The target is DNA polymerase subunit beta from Bacillota.

Target sequence: MNCQIFKQRMIIMLTPDEKKKYASGWTKRLKEKETKIKQNHKKALDKAIKIAEILKSKYGVEKVVLFGSIASGKFWEHSDIDIAVYGIDEERYMDIIWEASQLASPFKVDLVPIEKISDKLKRKIENEGMKL

Starting binder: NDEKRRNLERFLEQFARVADRQIRRLRELKERIRDGDGDDDDRREARRLKRLIRRYIDKTMDRVDRKAPDFRDDARDVLRFLRRRLDRLD

Structure prediction before any mutation:
Amino acid sequence: MNCQIFKQRMIIMLTPDEKKKYASGWTKRLKEKETKIKQNHKKALDKAIKIAEILKSKYGVEKVVLFGSIASGKFWEHSDIDIAVYGIDEERYMDIIWEASQLASPFKVDLVPIEKISDKLKRKIENEGMKL
Amino acid sequence: NDEKRRNLERFLEQFARVADRQIRRLRELKERIRDGDGDDDDRREARRLKRLIRRYIDKTMDRVDRKAPDFRDDARDVLRFLRRRLDRLD
């Protein structure tokens, strides 16, 4: 059954008071979900900025670029912090993963060295990513 | 706390993948040296890589014990497995 057609038929059959309650409940729930997602997106961005600062200052990383849903504005309930890193020192890579993971909590972080990804993904990051 | 457990699990997955790759690289170096094909650069790299992998495993075990004791058992299983693989390359 088409969800919009079903909803339209239900609304037509309701009393004026029931129409108010039914529409109000859906609108309130949608607005609360959207507000929570926006709040979490802000929190994730703040953590990503902090991670980038630490990676550059403490670990000498050349450049940090956000990609994925956090960078594209399509952030959702279970979005990760996706970070591409330029100029990573292999001897410090595991320390960097650990520290980024701690700073990102409660969000999951995926950290990828740009030197180790496919050219296709690299171009996508360079074209669509957010430089931090 | 389910979010903290999932974050630690994601970290351990990333850590294990990187450590596994490095252990395989170390094994290849040791095989080359054992077969007589290795040079002094290979021997230095093998020693460096072994010390690096061991340091990371030990450091991660300490980090989990101190900062995430509720998830310690899960992390220890992964870290002990990697430690045994590394030690077998002596």

All structures and binding outcomes here are computed predictions, not measurements.

## Mutant 1: Y56→W

Binder Y56, on helix 2, hydrogen-bonds to the backbone of target E91 and rests against M94. The Y56→W variant is predicted to bind the target better, and it becomes the parent. W56 bonds to the backbone of target E90 instead and covers both Y93 and M94. The larger ring likely buries more of this nonpolar patch while still supplying a hydrogen-bond donor.

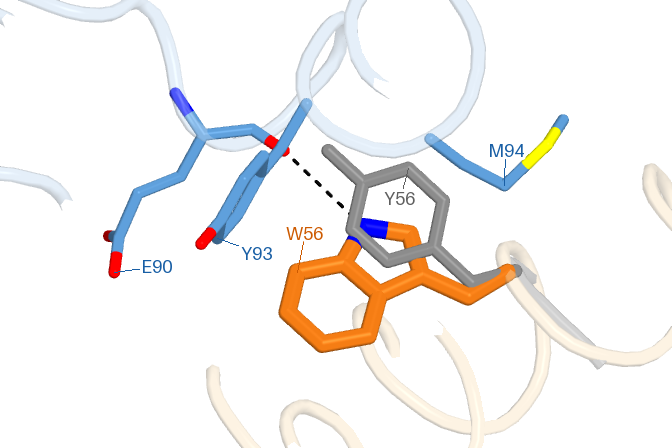
Y56→W near target E90, Y93 and M94, with the old side chain gray, the new one orange and target residues blue. Throughout, dashed lines are the polar contacts of just the one model drawn; the text goes by what most predictions agree on, which may be fewer bonds.

## Mutant 2: R21→L

Binder R21, on helix 1, has no lasting contact with the target. The predicted effect of R21→L on binding is neutral, so the parent stays. Leucine makes no steady contact either, suggesting that this position lies outside the interface.

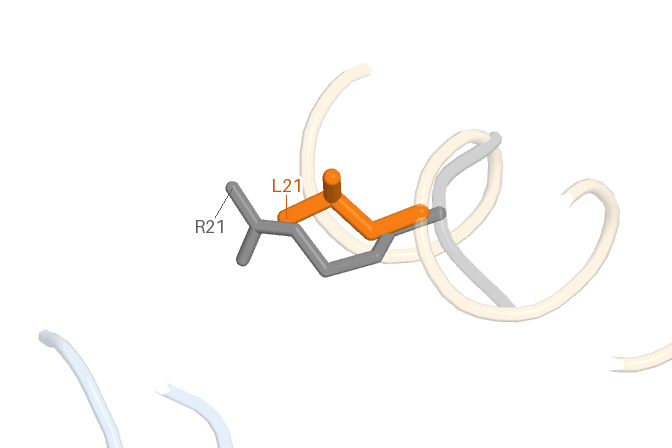
R21→L, with no target residue near enough to draw.

## Mutant 3: R10→V and K59→L

Binder R10 (helix 1) hydrogen-bonds to the backbone of target P106 and lies against K108, while binder K59 (helix 2) forms a salt bridge with target D95. Together the swaps are expected to disfavor complex formation strongly, and both are dropped. The mutant cannot be placed reliably on the target, so its contacts are unknown. Losing polar anchors on both helices could be the cause, but neither swap can be blamed individually.

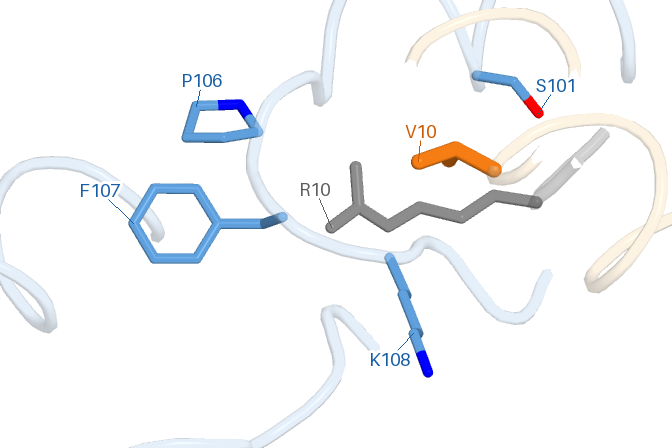
R10→V near target S101, P106, F107 and K108.

## Mutant 4: R17→K

Binder R17, on helix 1, pairs with target D110 but also sits near the positive K108. The R17→K variant is predicted to bind about equally, and the parent is unchanged. Lysine keeps the D110 salt bridge and avoids the close approach to K108. Either cation seems adequate here.

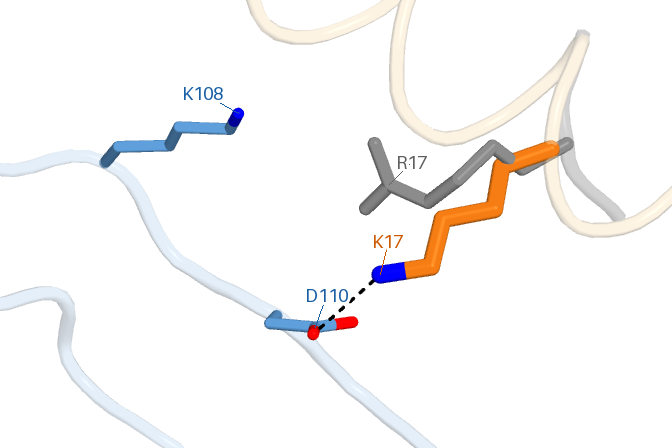
R17→K beside target K108 and D110.

## Mutant 5: E3→L

Binder E3, at the start of helix 1, hydrogen-bonds to target S105. The computed effect of E3→L on binding is neutral, and it is not kept. Leucine only grazes S105, so this peripheral hydrogen bond is probably worth little.

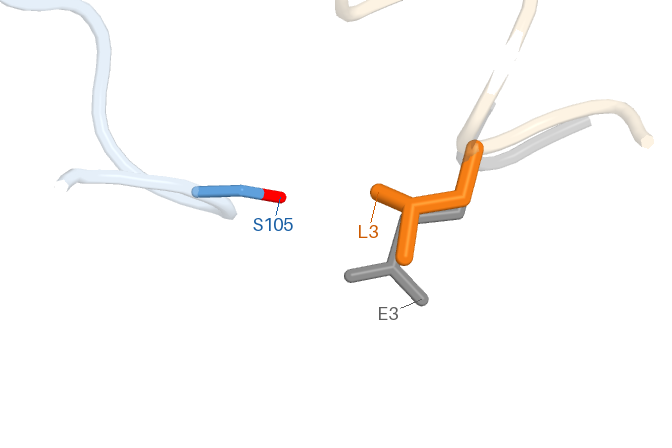
E3→L next to target S105.

## Mutant 6: Q22→F and T60→V

Binder Q22 (helix 1) just brushes target K116, and binder T60 (helix 2) just brushes target M94. The pair is expected to leave complex formation unaffected, and the parent stands. F22 leans on target E90 and V60 on M94, but binder R10 no longer lies against target K108, nor binder K67 against target W98. The gains and losses may cancel.

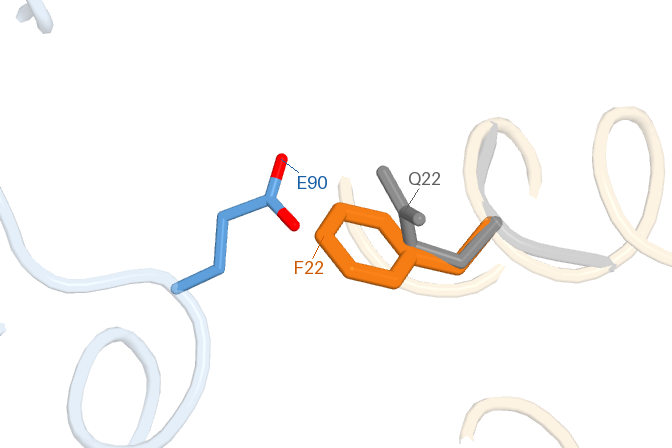
Q22→F beside target E90.

## Mutant 7: R10→T

Binder R10 reaches the target loop, bonding to the P106 backbone and lying along K108. The R10→T variant is predicted to bind about as well as the parent, which is retained. Threonine still touches K108 but gives up the hydrogen bond. That bond thus looks dispensable, which shifts suspicion in mutant 3 toward K59→L, although valine lacks threonine's hydroxyl and is not cleared.

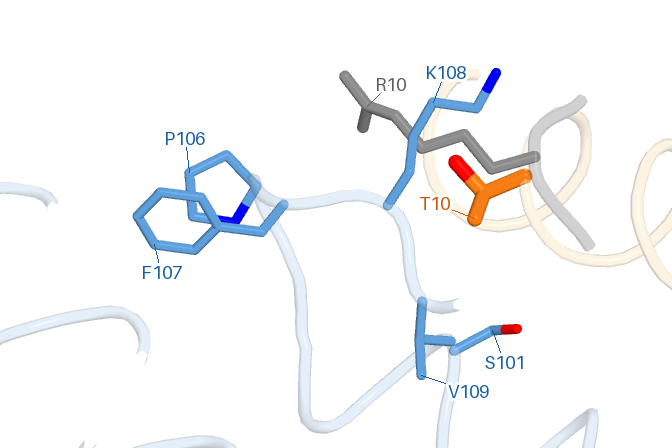
R10→T among target S101, P106, F107, K108 and V109.

## Mutant 8: F11→W and K67→F

Binder F11 (helix 1) sits against target I97 and W98, and binder K67 (helix 2) also lies against W98. The modelled effect of the two swaps on binding is detrimental, and they are discarded. W11 keeps both partners and adds target S101, but F67 makes no lasting contact, and binder Q14 slips off target D110. Either a crowded indole or the lost lysine contact could be responsible.

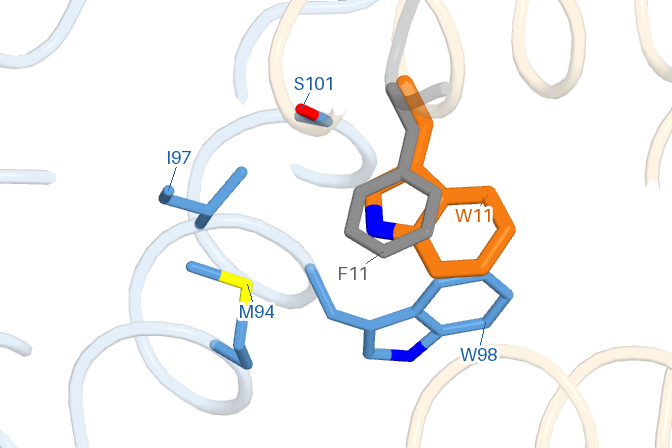
F11→W with target M94, I97, W98 and S101.

## Mutant 9: E3→P and E13→I

On helix 1, binder E3 bonds to target S105, and binder E13 forms a salt bridge with target K108. These swaps are expected to leave complex formation unaffected, and neither is adopted. P3 meets target P106, I13 finds no steady partner, and the binder shifts. Binder R10 and Q14 lose their bonds to the backbone of target P106 and L111, respectively, while binder R48 gains a salt bridge to target E91. That new pairing may offset the losses.

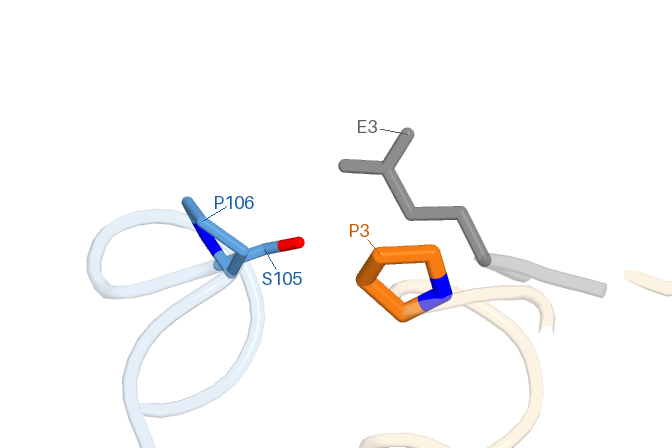
E3→P near target S105 and P106.

## Mutant 10: R10→K and R63→D

Binder R10 contacts target P106 and K108, while binder R63, on helix 2, pairs with target D95 and lies against W98. This variant is predicted to bind worse, so the parent stays. K10 reproduces the arginine's contacts, whereas D63 loses W98 and puts a negative charge beside D95. The charge reversal is the likelier culprit, though it is not tested alone.

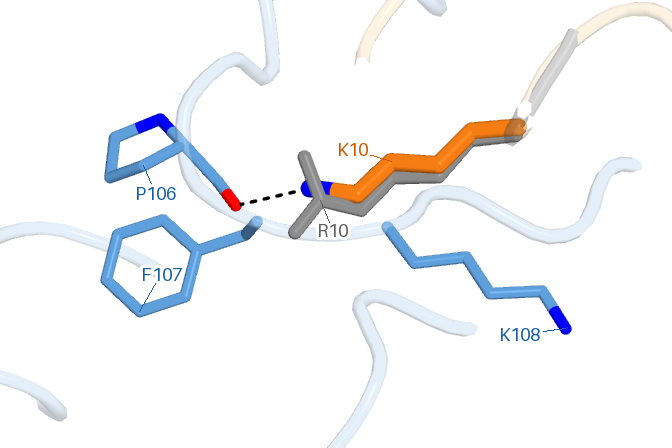
R10→K beside target P106, F107 and K108.

## Mutant 11: Q22→D

Binder Q22 makes only glancing contact with target K116. The predicted effect of Q22→D on binding is favorable, and this mutant becomes the parent. D22 forms a salt bridge with K116, and binder R48 no longer sits close to that lysine. Binder R55 also settles against target E91. The better charge match around K116 apparently outweighs having D22 near the acidic target E90.

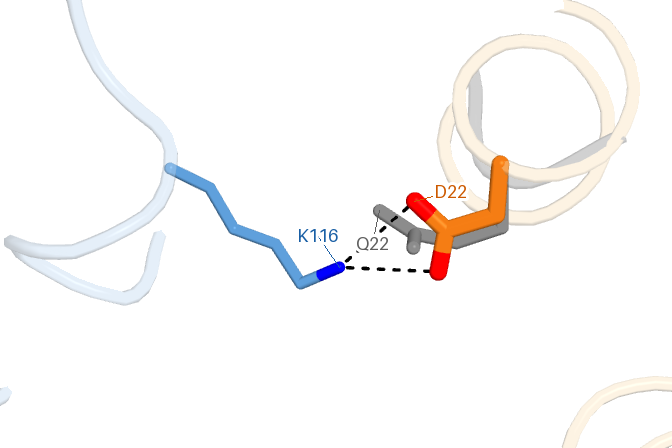
Q22→D next to target K116.

## Mutant 12: E13→W and D22→S

Binder E13 pairs with target K108, and binder D22 pairs with target K116 while lying near E90. The two swaps are expected to disfavor complex formation and are not kept. W13 has no stable contact, S22 scarcely reaches K116, and binder R55 no longer nestles against target E91. Since mutant 9 tolerates losing E13, the broken K116 bridge is the more plausible cause, though the bulky tryptophan may contribute.

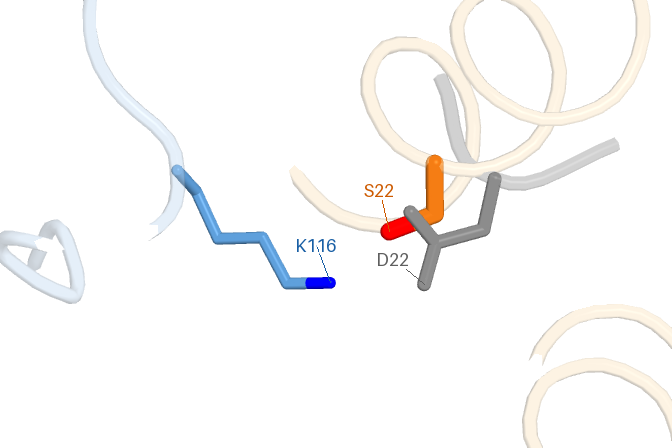
D22→S beside target K116.

## Mutant 13: L8→V and D22→E

Binder L8, on helix 1, touches target W98, and binder D22 lies between its target partner K116 and the like-charged E90. The variant is predicted to bind better and takes over as the parent, with both swaps. E22 keeps the salt bridge without crowding E90, V8 has no steady target contact, and binder Q14 gains a bond to the backbone of target V109. Glutamate's longer reach and greater helix propensity could explain the gain, but the two swaps are not separated.

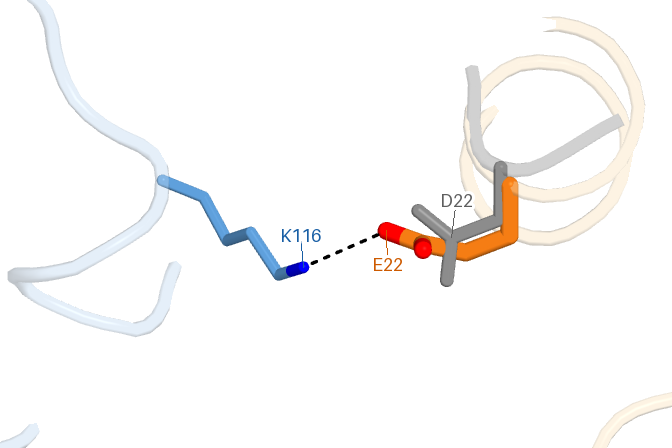
D22→E near target K116.

## Mutant 14: R55→Y

Binder R55, on helix 2, forms a salt bridge with target E91. The computed effect of R55→Y on binding is neutral, so arginine remains. Tyrosine lies against E91, and binder K59 loses its bond to that residue's backbone. Ring contact may compensate for what is probably an exposed, modest salt bridge.

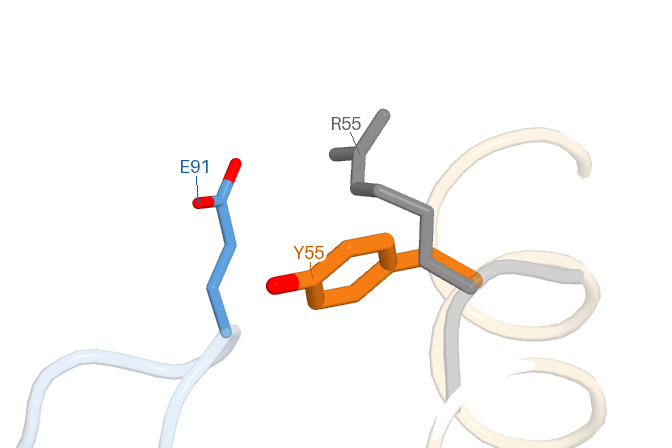
R55→Y beside target E91.

## Mutant 15: E3→Q and N7→D

Binder E3 and N7, both early in helix 1, hydrogen-bond to target S105. Swapping both is expected to favor complex formation, and the double mutant is the new parent. D7 keeps the S105 bond, while Q3 rests on target P106. A carboxylate may accept the serine's hydrogen bond more strongly than an amide does, but neither swap is tested singly, and the small contact changes do not settle the reason.

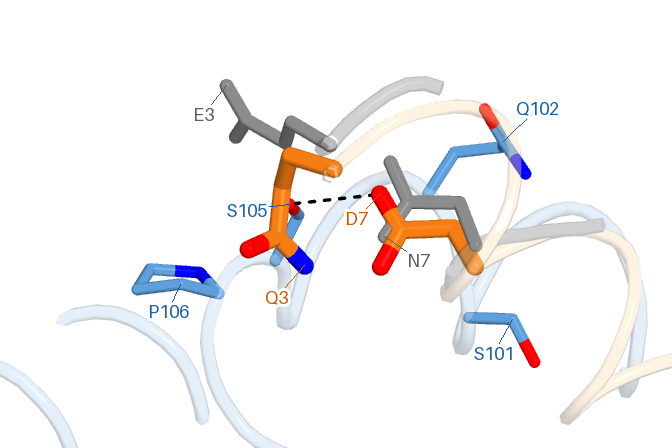
N7→D and E3→Q near target S101, Q102, S105 and P106.

## Mutant 16: Q14→L and W56→K

Binder Q14, on helix 1, touches target I97 and hydrogen-bonds to the strand backbone at V109 and L111. Binder W56 covers target Y93 and M94 and bonds to the E90 backbone. This variant is predicted to bind far worse and is dropped. L14 touches target I97, S101 and V109 through L111, but its side chain cannot hydrogen-bond. K56 pairs with target E90 and keeps Y93, yet loses M94 and approaches the positive K116. The binder shifts, breaking the bonds from its D7 and R10 to target S105 and P106. The new contacts apparently cannot replace the lost amide and indole.

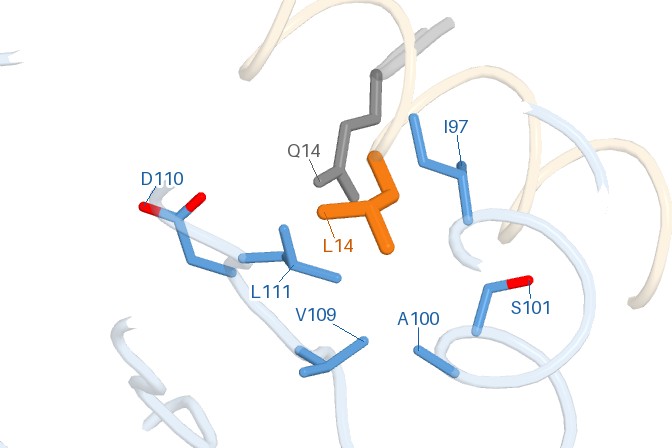
Q14→L among target I97, A100, S101, V109, D110 and L111.

## Mutant 17: Q14→L and K67→S

Binder Q14 bonds to the backbone of target V109 and L111 beside I97, and binder K67 lies against target W98. The predicted effect on binding is strongly detrimental, and the parent is retained. S67 still touches W98, but L14 keeps only I97. Q14→L is common to this mutant and the previous one, which suggests that leaving the strand's polar backbone unpartnered is costly, although the swap is never tested alone.

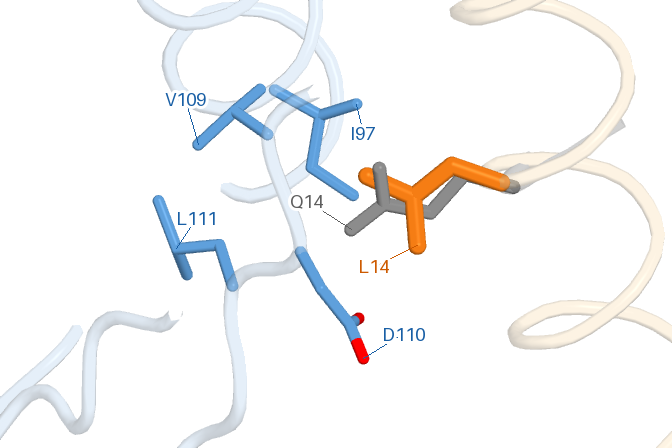
Q14→L near target I97, V109, D110 and L111.

## The resulting design

Mutant 15 is the best overall, carrying E3→Q, N7→D, L8→V, Q22→E and Y56→W. It is predicted to bind far better than the starting binder, with a confidently modelled interface.

Final binder: NDQKRRDVERFLEQFARVADREIRRLRELKERIRDGDGDDDDRREARRLKRLIRRWIDKTMDRVDRKAPDFRDDARDVLRFLRRRLDRLD

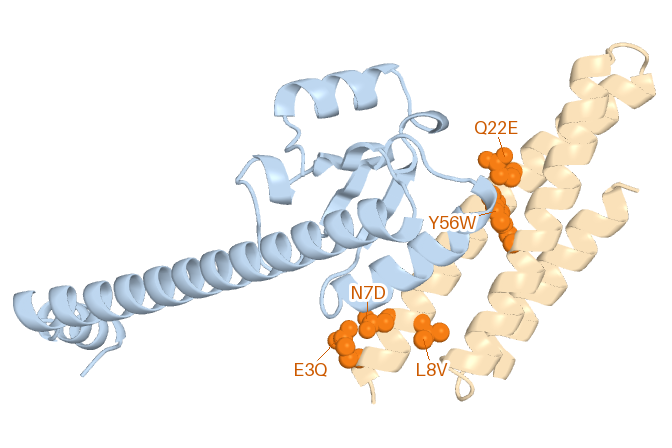
The final complex, with the target pale blue, the binder pale orange and side chains that differ from the start as orange spheres.

## What the predictions favor

The predictions favor nonpolar cover for the target's helical patch of Y93, M94, I97 and W98. Binder F11, F15, V18 and W56 provide most of it, with tryptophan preferred over tyrosine at 56. Next to this patch, glutamine at binder position 14 satisfies the backbone of target V109 and L111.

Around that core, the favored charges complement the target: an acid at binder 22 for target K116, and binder K59 and R63 for target D95. Either arginine or lysine at binder 17 suits target D110, and D7 with Q3 fits the target's S105–P106 loop. Binder positions 3, 10, 21 and 55 each tolerate a quite different side chain.

The swaps to avoid, all inferred from double mutants, are leucine at binder 14 or 59, an acid at 63, lysine at 56, loss of the acid at 22, and F11→W combined with K67→F. Except at position 56, adding hydrophobic bulk brings no predicted gain in these mutants.